Engineer: The target is 5-carboxymethyl-2-hydroxymuconate isomerase from Burkholderiales: MPHFILHHSANLNELHVGRCLTAVNAALAASGHFEEIDIKSRAFQAEQFLVGVEARGRAFVAGTLSVLTGRSDDTRREMGAIALKALVSAIAPTSELHIQVSVEVVEIQRETYAKAVIAG

The starting nanobody, numbered sequentially, is: QVQLVESGGGLVQAGGSLRLSCAASGFTSSIAAMAWFRRAPGKEREFVAAINWRDGSTYYADSVKGRFTISRDHAKNTVSLQMNSLRPEDTAVYYCAAQKVYVTTPDFAIFYDYWGQGTRVTVSA

Predicted starting complex, target first:
Amino acid sequence: MPHFILHHSANLNELHVGRCLTAVNAALAASGHFEEIDIKSRAFQAEQFLVGVEARGRAFVAGTLSVLTGRSDDTRREMGAIALKALVSAIAPTSELHIQVSVEVVEIQRETYAKAVIAG
Amino acid sequence: QVQLVESGGGLVQAGGSLRLSCAASGFTSSIAAMAWFRRAPGKEREFVAAINWRDGSTYYADSVKGRFTISRDHAKNTVSLQMNSLRPEDTAVYYCAAQKVYVTTPDFAIFYDYWGQGTRVTVSA
């Protein structure tokens, strides 16, 4: 059901990715929009990255939340806000970097989504 | 670490005007944006207006556009809400709020780290 994918720039040495994913999953679970066990998240580091045209002092943390169709625009805006707040709260403040943090919400077609559970 | 105190609430007749003020104190250098929210009797809190502290960009709920104006004063660490053409449906407790981290969706209350106690506005028919 919901999948959360986090991409971040390689220059975030103090980013605790596990803490970020935990915070996002906990906030989404508490929102009442999802069954807790269905929330699946993962992260990827961008080894090669650029923010604008400057090589130093800039970073990103970009989340994508995939949800099934059938929710209103207002509900999807809320889901994105909940995830963004959790993500920002898990990122330590710094004076060394300008960090852009974002979450986008995308829809997966409910009618074509297939899922199975193994061992449990 | 940041305290927000609202003032300027009161009773006013429909069509009238009122100006709310919110003074920030404490560790105010951390403020990235300030906003007004309101809660009408029996309703959920709703966004009214926000202002980016650094560049002065403003954002308004559709229900108040053209009638309300948010402004800031850096020297006094205050944000104000000028409310014109008031309607009975504007009756609410108005809350001042502040963000530590700027976000592009200022209408979500979860992004505001500091909140005032509220000031009551009553608009009579």
């Amino acid at each position: 059901m919901p999948h959360f994918i986090l991409h971040h720039s390689a220059n975030l040495n103090e980013l605790h990715v596990g803490r970020c994913l935990t915070a996002v999953n906990a906030a989404l679970a508490a929102s009442g929009h999802f069954e807790e066990i269905d929330i699946k998240s993962r992260a990827f580091q961008a080894e090669q990255f650029l923010v604008g045209v400057e090589a130093r002092g800039r970073a990103f943390v970009a989340g994508t939340l995939s949800v099934l169709t059938g929710r209103s625009d207002d509900t999807r805006r809320e889901m994105g806000a909940i995830a963004l707040k959790a993500l920002v709260s898990a990122i330590a403040p710094t004076s060394e970097l300008h960090i852009q943090v974002s979450v986008e919400v995308v829809e997966i077609q409910r009618e074509t989504y297939a899922k199975a559970v193994i061992a449990g | 670490q940041v305290q927000l105190v609202e003032s300027g609430g009161g009773l006013v007749q429909a069509g009238g005007s009122l100006r709310l003020s919110c003074a920030a104190s404490g560790f105010t250098s951390s403020i990235a944006a300030m906003a007004w929210f309101r809660r009408a009797p029996g309703k959920e809190r709703e966004f009214v207006a926000a202002i980016n502290w650094r560049d002065g960009s403003t954002y308004y709920a559709d229900s108040v556009k053209g009638r309300f104006t948010i402004s800031r004063d850096h020297a006094k660490n205050t944000v104000s809400l000028q409310m014109n053409s008031l309607r009975p449906e504007d009756t609410a407790v108005y809350y001042c709020a502040a963000q530590k981290v700027y976000v592009t969706t200022p209408d979500f209350a979860i992004f505001y780290d500091y909140w005032g106690q509220g000031t009551r506005v009553t608009v009579s028919a």

Analyst: All structures and outcomes here are computed predictions, not measurements.

Engineer: The first mutant changes the binder's CDR3 loop: D to W at position 107 and F to M at 111. D107 forms a salt bridge with target R77; F111 rests against target A81, L84 and K85. Would dropping it mean missing a better binder?

Analyst: No, predicted binding declines sharply. No reliable pose emerges, but losing both a charge pair and a packed ring may be responsible.

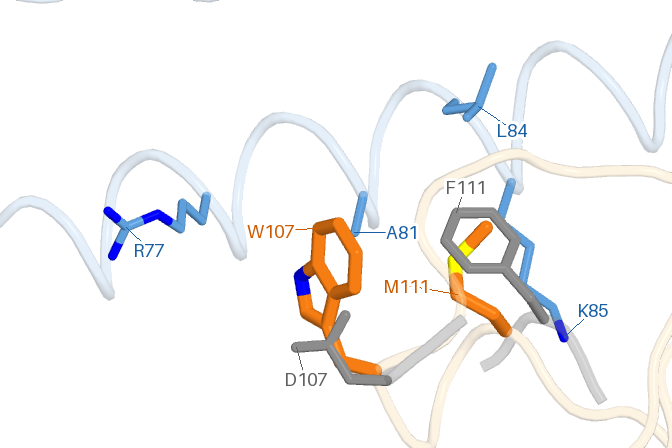
D to W at 107 and F to M at 111, old side chains gray and new orange, with target R77, A81, L84 and K85 blue. The close-ups each come from a single predicted structure, whose polar contacts are dashed; the discussion ignores those that don't recur across predictions.

Engineer: Judge T to L at position 105 with F to I at 108. T105 grazes target R77; F108 lies against target R77, E78 and A81. Does binding drop?

Analyst: Yes, steeply in the prediction, leaving the pose uncertain. Branched isoleucine may fit this helical surface poorly.

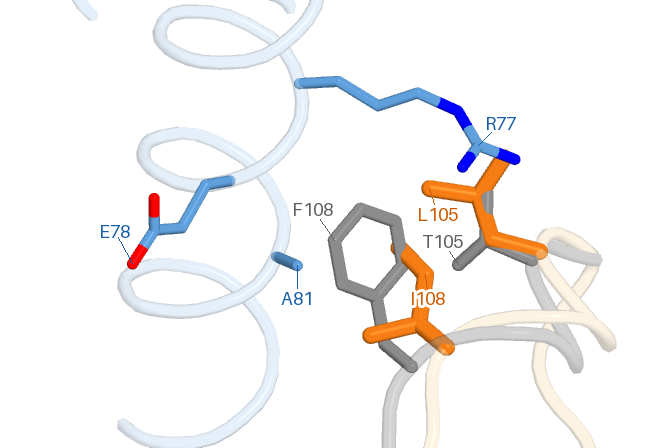
T to L at 105 and F to I at 108, near target R77, E78 and A81.

Engineer: Does F to V at both 108 and 111, replacing the rings around target A81, disrupt association?

Analyst: Yes, modelled association is badly disrupted, with no dependable placement. Valine is probably too short to replace those rings.

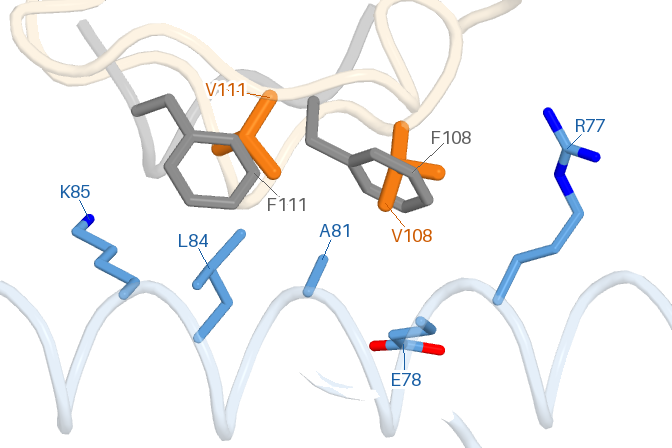
F to V at 108 and 111, near target R77, A81 and K85.

Engineer: True or false: K to R at position 100, Y to W at 102 and F to T at 108 weaken binding. Of these, only F108 steadily touches the target.

Analyst: True, predicted binding is far weaker and the pose unresolved. Small, polar threonine plausibly cannot cover target A81.

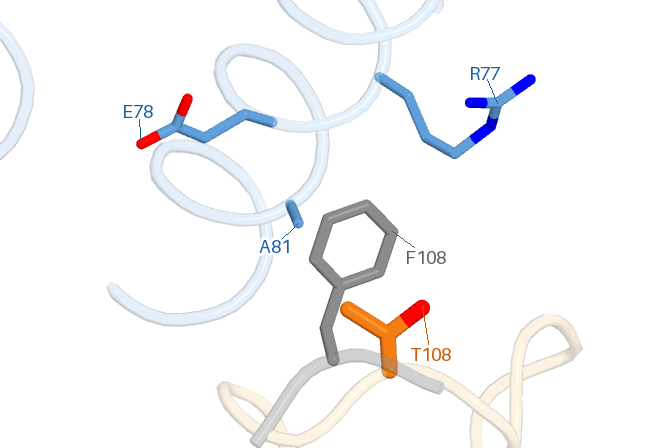
F to T at 108, near target R77, E78 and A81.

Engineer: I'm tempted to skip T to A at position 105 with F to Y at 108, both beside target R77. Would I miss a better binder?

Analyst: No, expected binding falls heavily. Tyrosine's hydroxyl may be hard to accommodate, though there is no trustworthy pose to check.

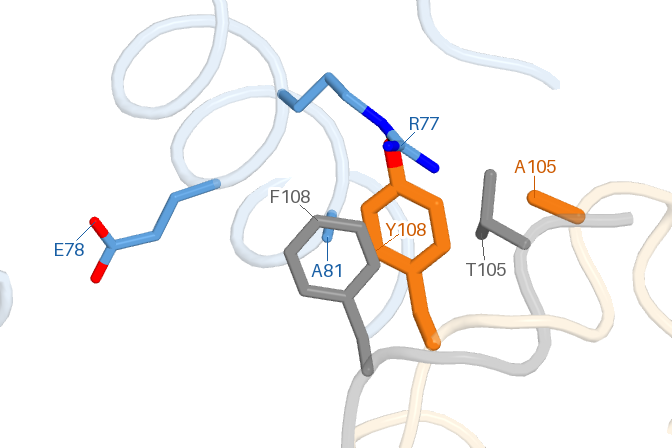
T to A at 105 and F to Y at 108, near target R77, E78 and A81.

Engineer: Judge F to Y at position 108 with I to V at 110. I110 contacts target A81 and K85, with a backbone hydrogen bond to the latter. Does binding drop?

Analyst: Yes, computed binding plunges, and the geometry is unclear. Tyrosine is again a suspect, but so is valine's smaller packing surface.

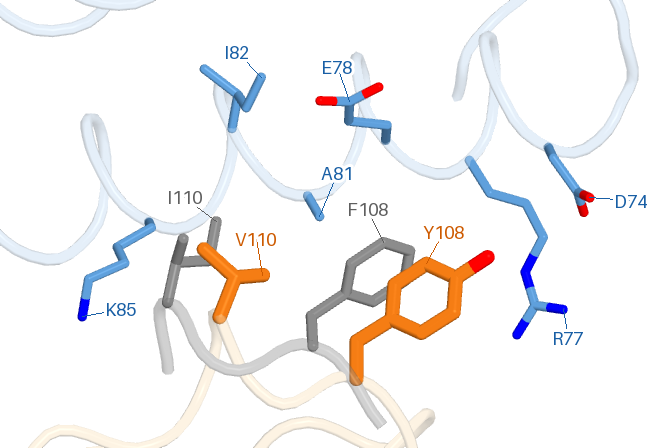
F to Y at 108 and I to V at 110, near target R77, A81 and K85.

Engineer: Do D to P at position 107 and F to Y at 111 disrupt association? They replace target R77's salt-bridge partner and the ring against target L84.

Analyst: Yes, severely, with no settled pose predicted. Proline removes the charge and constrains the loop, while tyrosine adds polarity; either could hurt.

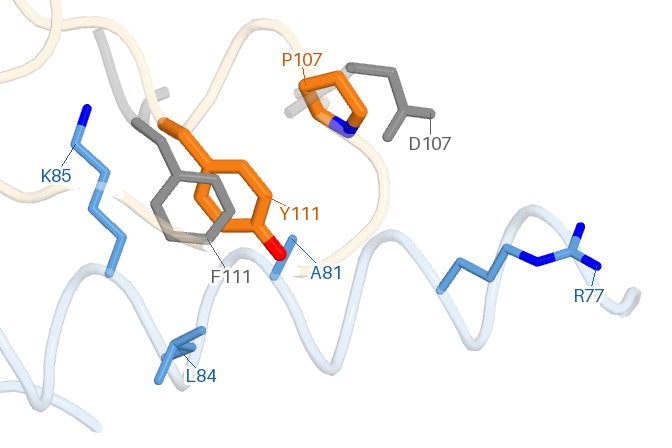
D to P at 107 and F to Y at 111, near target R77, L84 and K85.

Engineer: True or false: D to G at position 55, in CDR2, V to W at 101 and T to Q at 105 weaken binding. D55 has no stable contact, V101 meets target V88, and T105 brushes target R77.

Analyst: False, predicted binding strengthens, and this mutant replaces the start as the template. W101 reaches target V88 and P93, G55 stays clear, and Q105 only skims R77. Binder I110 loses its hydrogen bond. Tryptophan's broad nonpolar face may explain the gain, though no mutation is isolated.

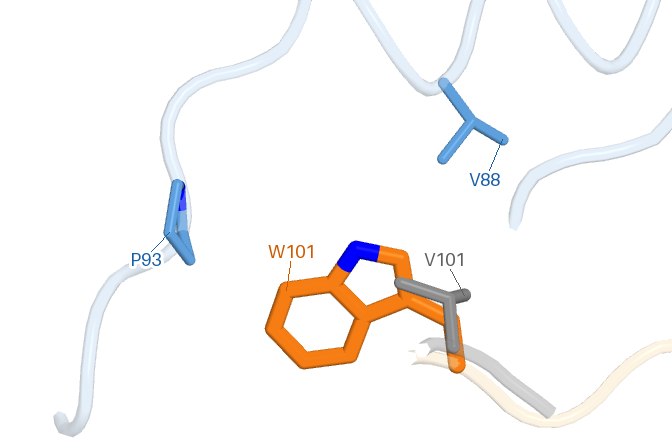
V to W at 101, near target V88 and P93.

Engineer: I'm tempted to drop Q to G at position 99 with F to M at 108. Q99 makes no lasting contact; F108 covers target R77, E78 and A81. Would I miss a better binder?

Analyst: Yes, keep it as the template; it is predicted to bind better. M108 retains R77 and A81. Binder W101 trades target P93 for K85 and S89, and Q105 settles against target R77. Flexible methionine, glycine or both may let the loop seat better.

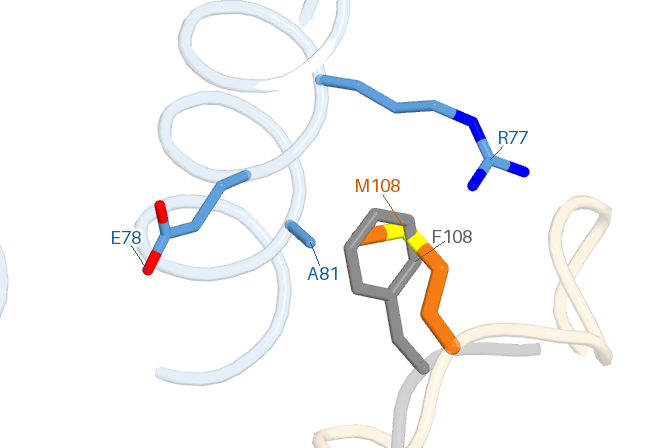
F to M at 108, near target R77, E78 and A81.

Engineer: Judge K to G at position 100, W to V at 101 and M to L at 108. K100 lacks steady contacts, W101 spans target K85, V88 and S89, and M108 meets target R77 and A81. Does binding drop?

Analyst: Yes, modelled binding drops greatly. V101 keeps only V88, L108 only R77, and binder Q105 loses its packing. The shorter replacements probably cover too little of the helix.

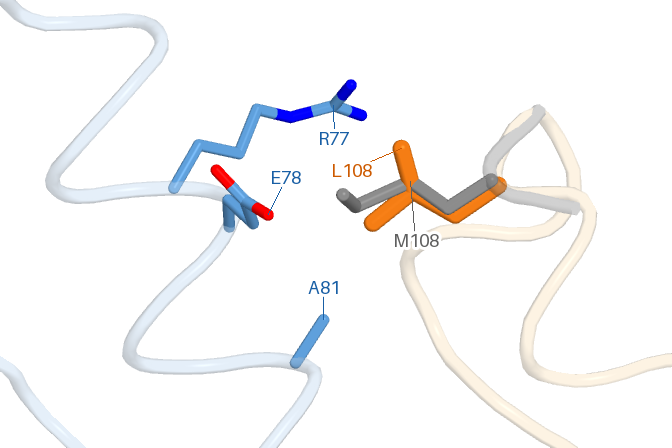
M to L at 108, near target R77, E78 and A81.

Engineer: Do K to R at position 100 and Y to W at 102 disrupt association? Neither old residue consistently touches the target.

Analyst: No, predicted association improves, making this the template. R100 brushes target K85 and S89 and W102 has no steady partner, so contacts don't explain the gain. This pair fares badly alongside T108, which implicates that threonine, although the template differs.

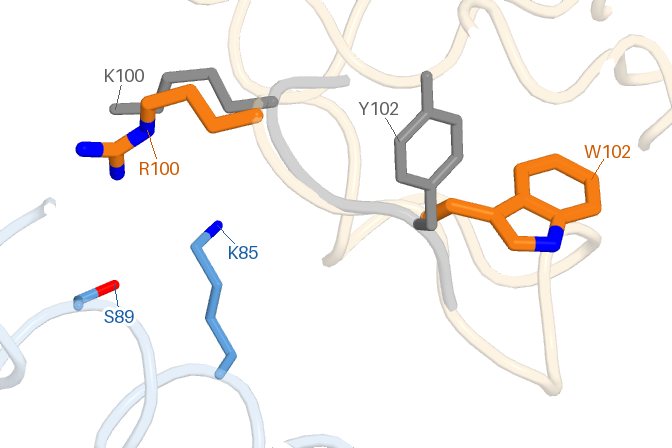
K to R at 100 and Y to W at 102, with target K85 and S89.

Engineer: True or false: W to V at position 101, Q to L at 105 and M to L at 108 weaken binding. W101 covers the patch around target V88; the others press against target R77.

Analyst: True, expected binding is much weaker. V101 holds only V88, and both leucines merely graze the target. Looser packing at both ends likely contributes.

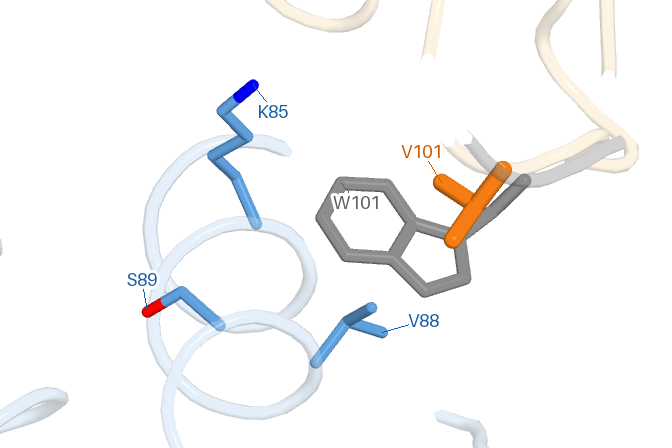
W to V at 101, near target K85, V88 and S89.

Engineer: Would dropping W to L at position 101, V to W at 103 and Q to D at 105 mean missing a better binder? W101 sits on target V88 and Q105 on target R77; V103 has no regular contact.

Analyst: No, predicted binding declines sharply, without a credible pose. Losing W101's broad face is one possible cause.

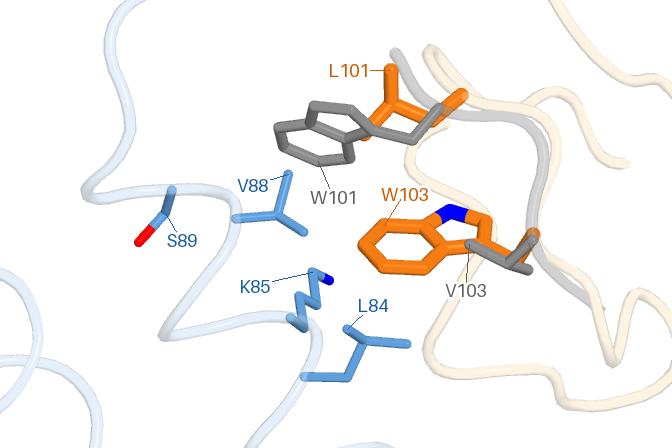
W to L at 101 and V to W at 103, with target K85, V88 and S89.

Engineer: Judge I to L at position 110 with F to Y at 111. I110 now contacts target A81, I82 and K85, its hydrogen bond restored; F111 contacts target A81, L84 and K85. Does binding drop?

Analyst: Yes, computed binding drops a long way. L110 loses I82 and Y111 keeps only A81. Binder W101 and Q105 also lose packing, although M108 gains target E78. This patch seems sensitive to shape and polarity, even with conservative mutations.

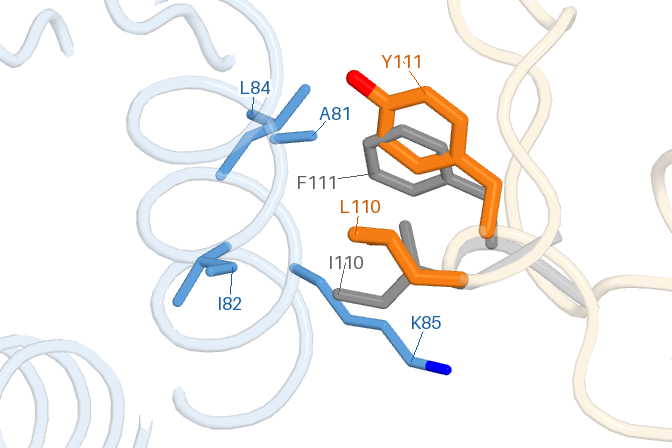
I to L at 110 and F to Y at 111, near target A81, I82, L84 and K85.

Engineer: Do R to H at position 100 and F to D at 111 disrupt association? R100 skims target K85 and S89; F111 lies on target A81, L84 and K85.

Analyst: Yes, modelled association suffers greatly, and placement is uncertain. A carboxylate probably suits nonpolar A81 and L84 poorly, despite the nearby lysine.

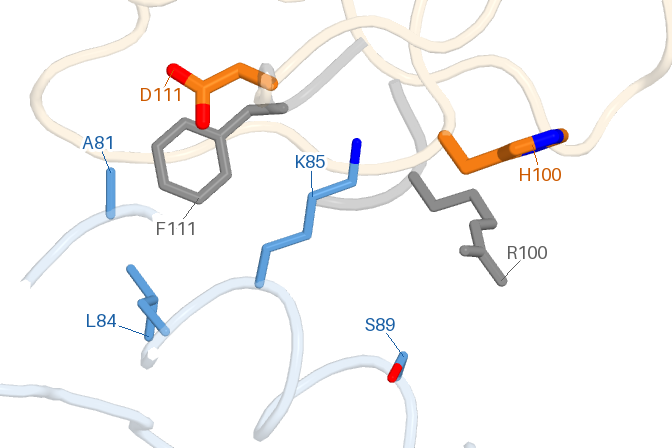
R to H at 100 and F to D at 111, near target A81, L84, K85 and S89.

Engineer: True or false: W to Y at position 101 and D to Y at 107 weaken binding. W101 spans target K85, V88 and S89; D107 pairs with target R77.

Analyst: True, predicted binding is far weaker. Y101 retains only V88, and Y107 hardly reaches R77. The binder loses Q105's packing and I110's hydrogen bond, while its R100 approaches the similarly positive K85. Reduced coverage and poorer charge pairing probably combine.

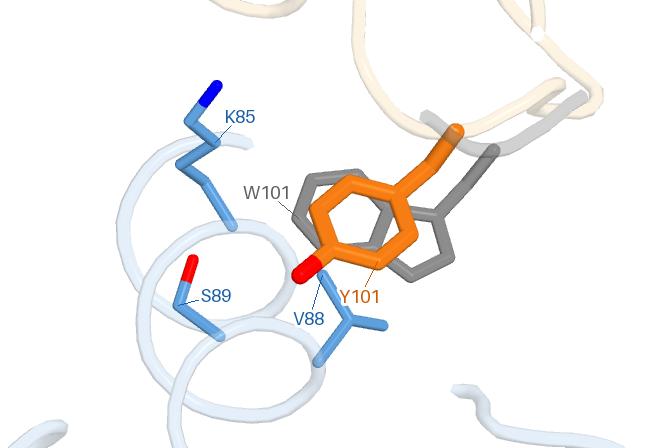
W to Y at 101, near target K85, V88 and S89.

Engineer: Which design is best overall?

Analyst: The template carrying G55, G99, R100, W101, W102, Q105 and M108, predicted to bind far better than the start, with a confidently modelled interface: QVQLVESGGGLVQAGGSLRLSCAASGFTSSIAAMAWFRRAPGKEREFVAAINWRGGSTYYADSVKGRFTISRDHAKNTVSLQMNSLRPEDTAVYYCAAGRWWVTQPDMAIFYDYWGQGTRVTVSA

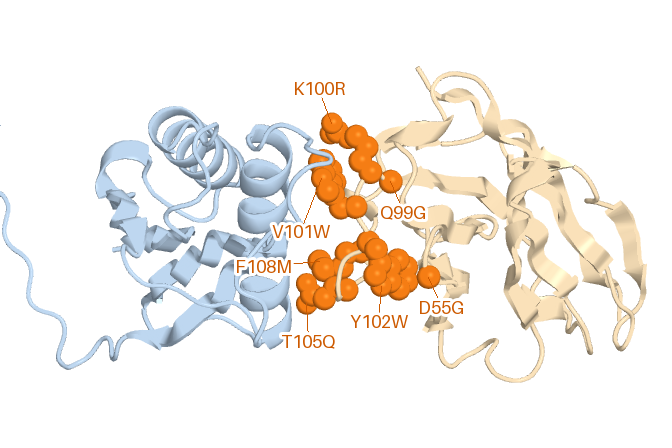
The final complex, target pale blue and binder pale orange, with mutated side chains as orange spheres.

Engineer: What does this target want from a binder?

Analyst: The predictions favor a CDR3 that covers the target's helical surface from R77 to S89, with acidic D107 and D113 pairing with target R77 and K85. Around target A81, they favor nonpolar side chains of particular shapes: flexible M108, I110 reaching target I82, and F111 reaching target L84. Broad W101 covers target V88, and Q105 rests on target R77.

Because every mutant combines mutations, individual roles remain inferences. Still, the predictions argue against shrinking binder position 101, removing the charge at 107, putting branched residues or tyrosine at 108, and replacing the isoleucine at 110 or the phenylalanine at 111.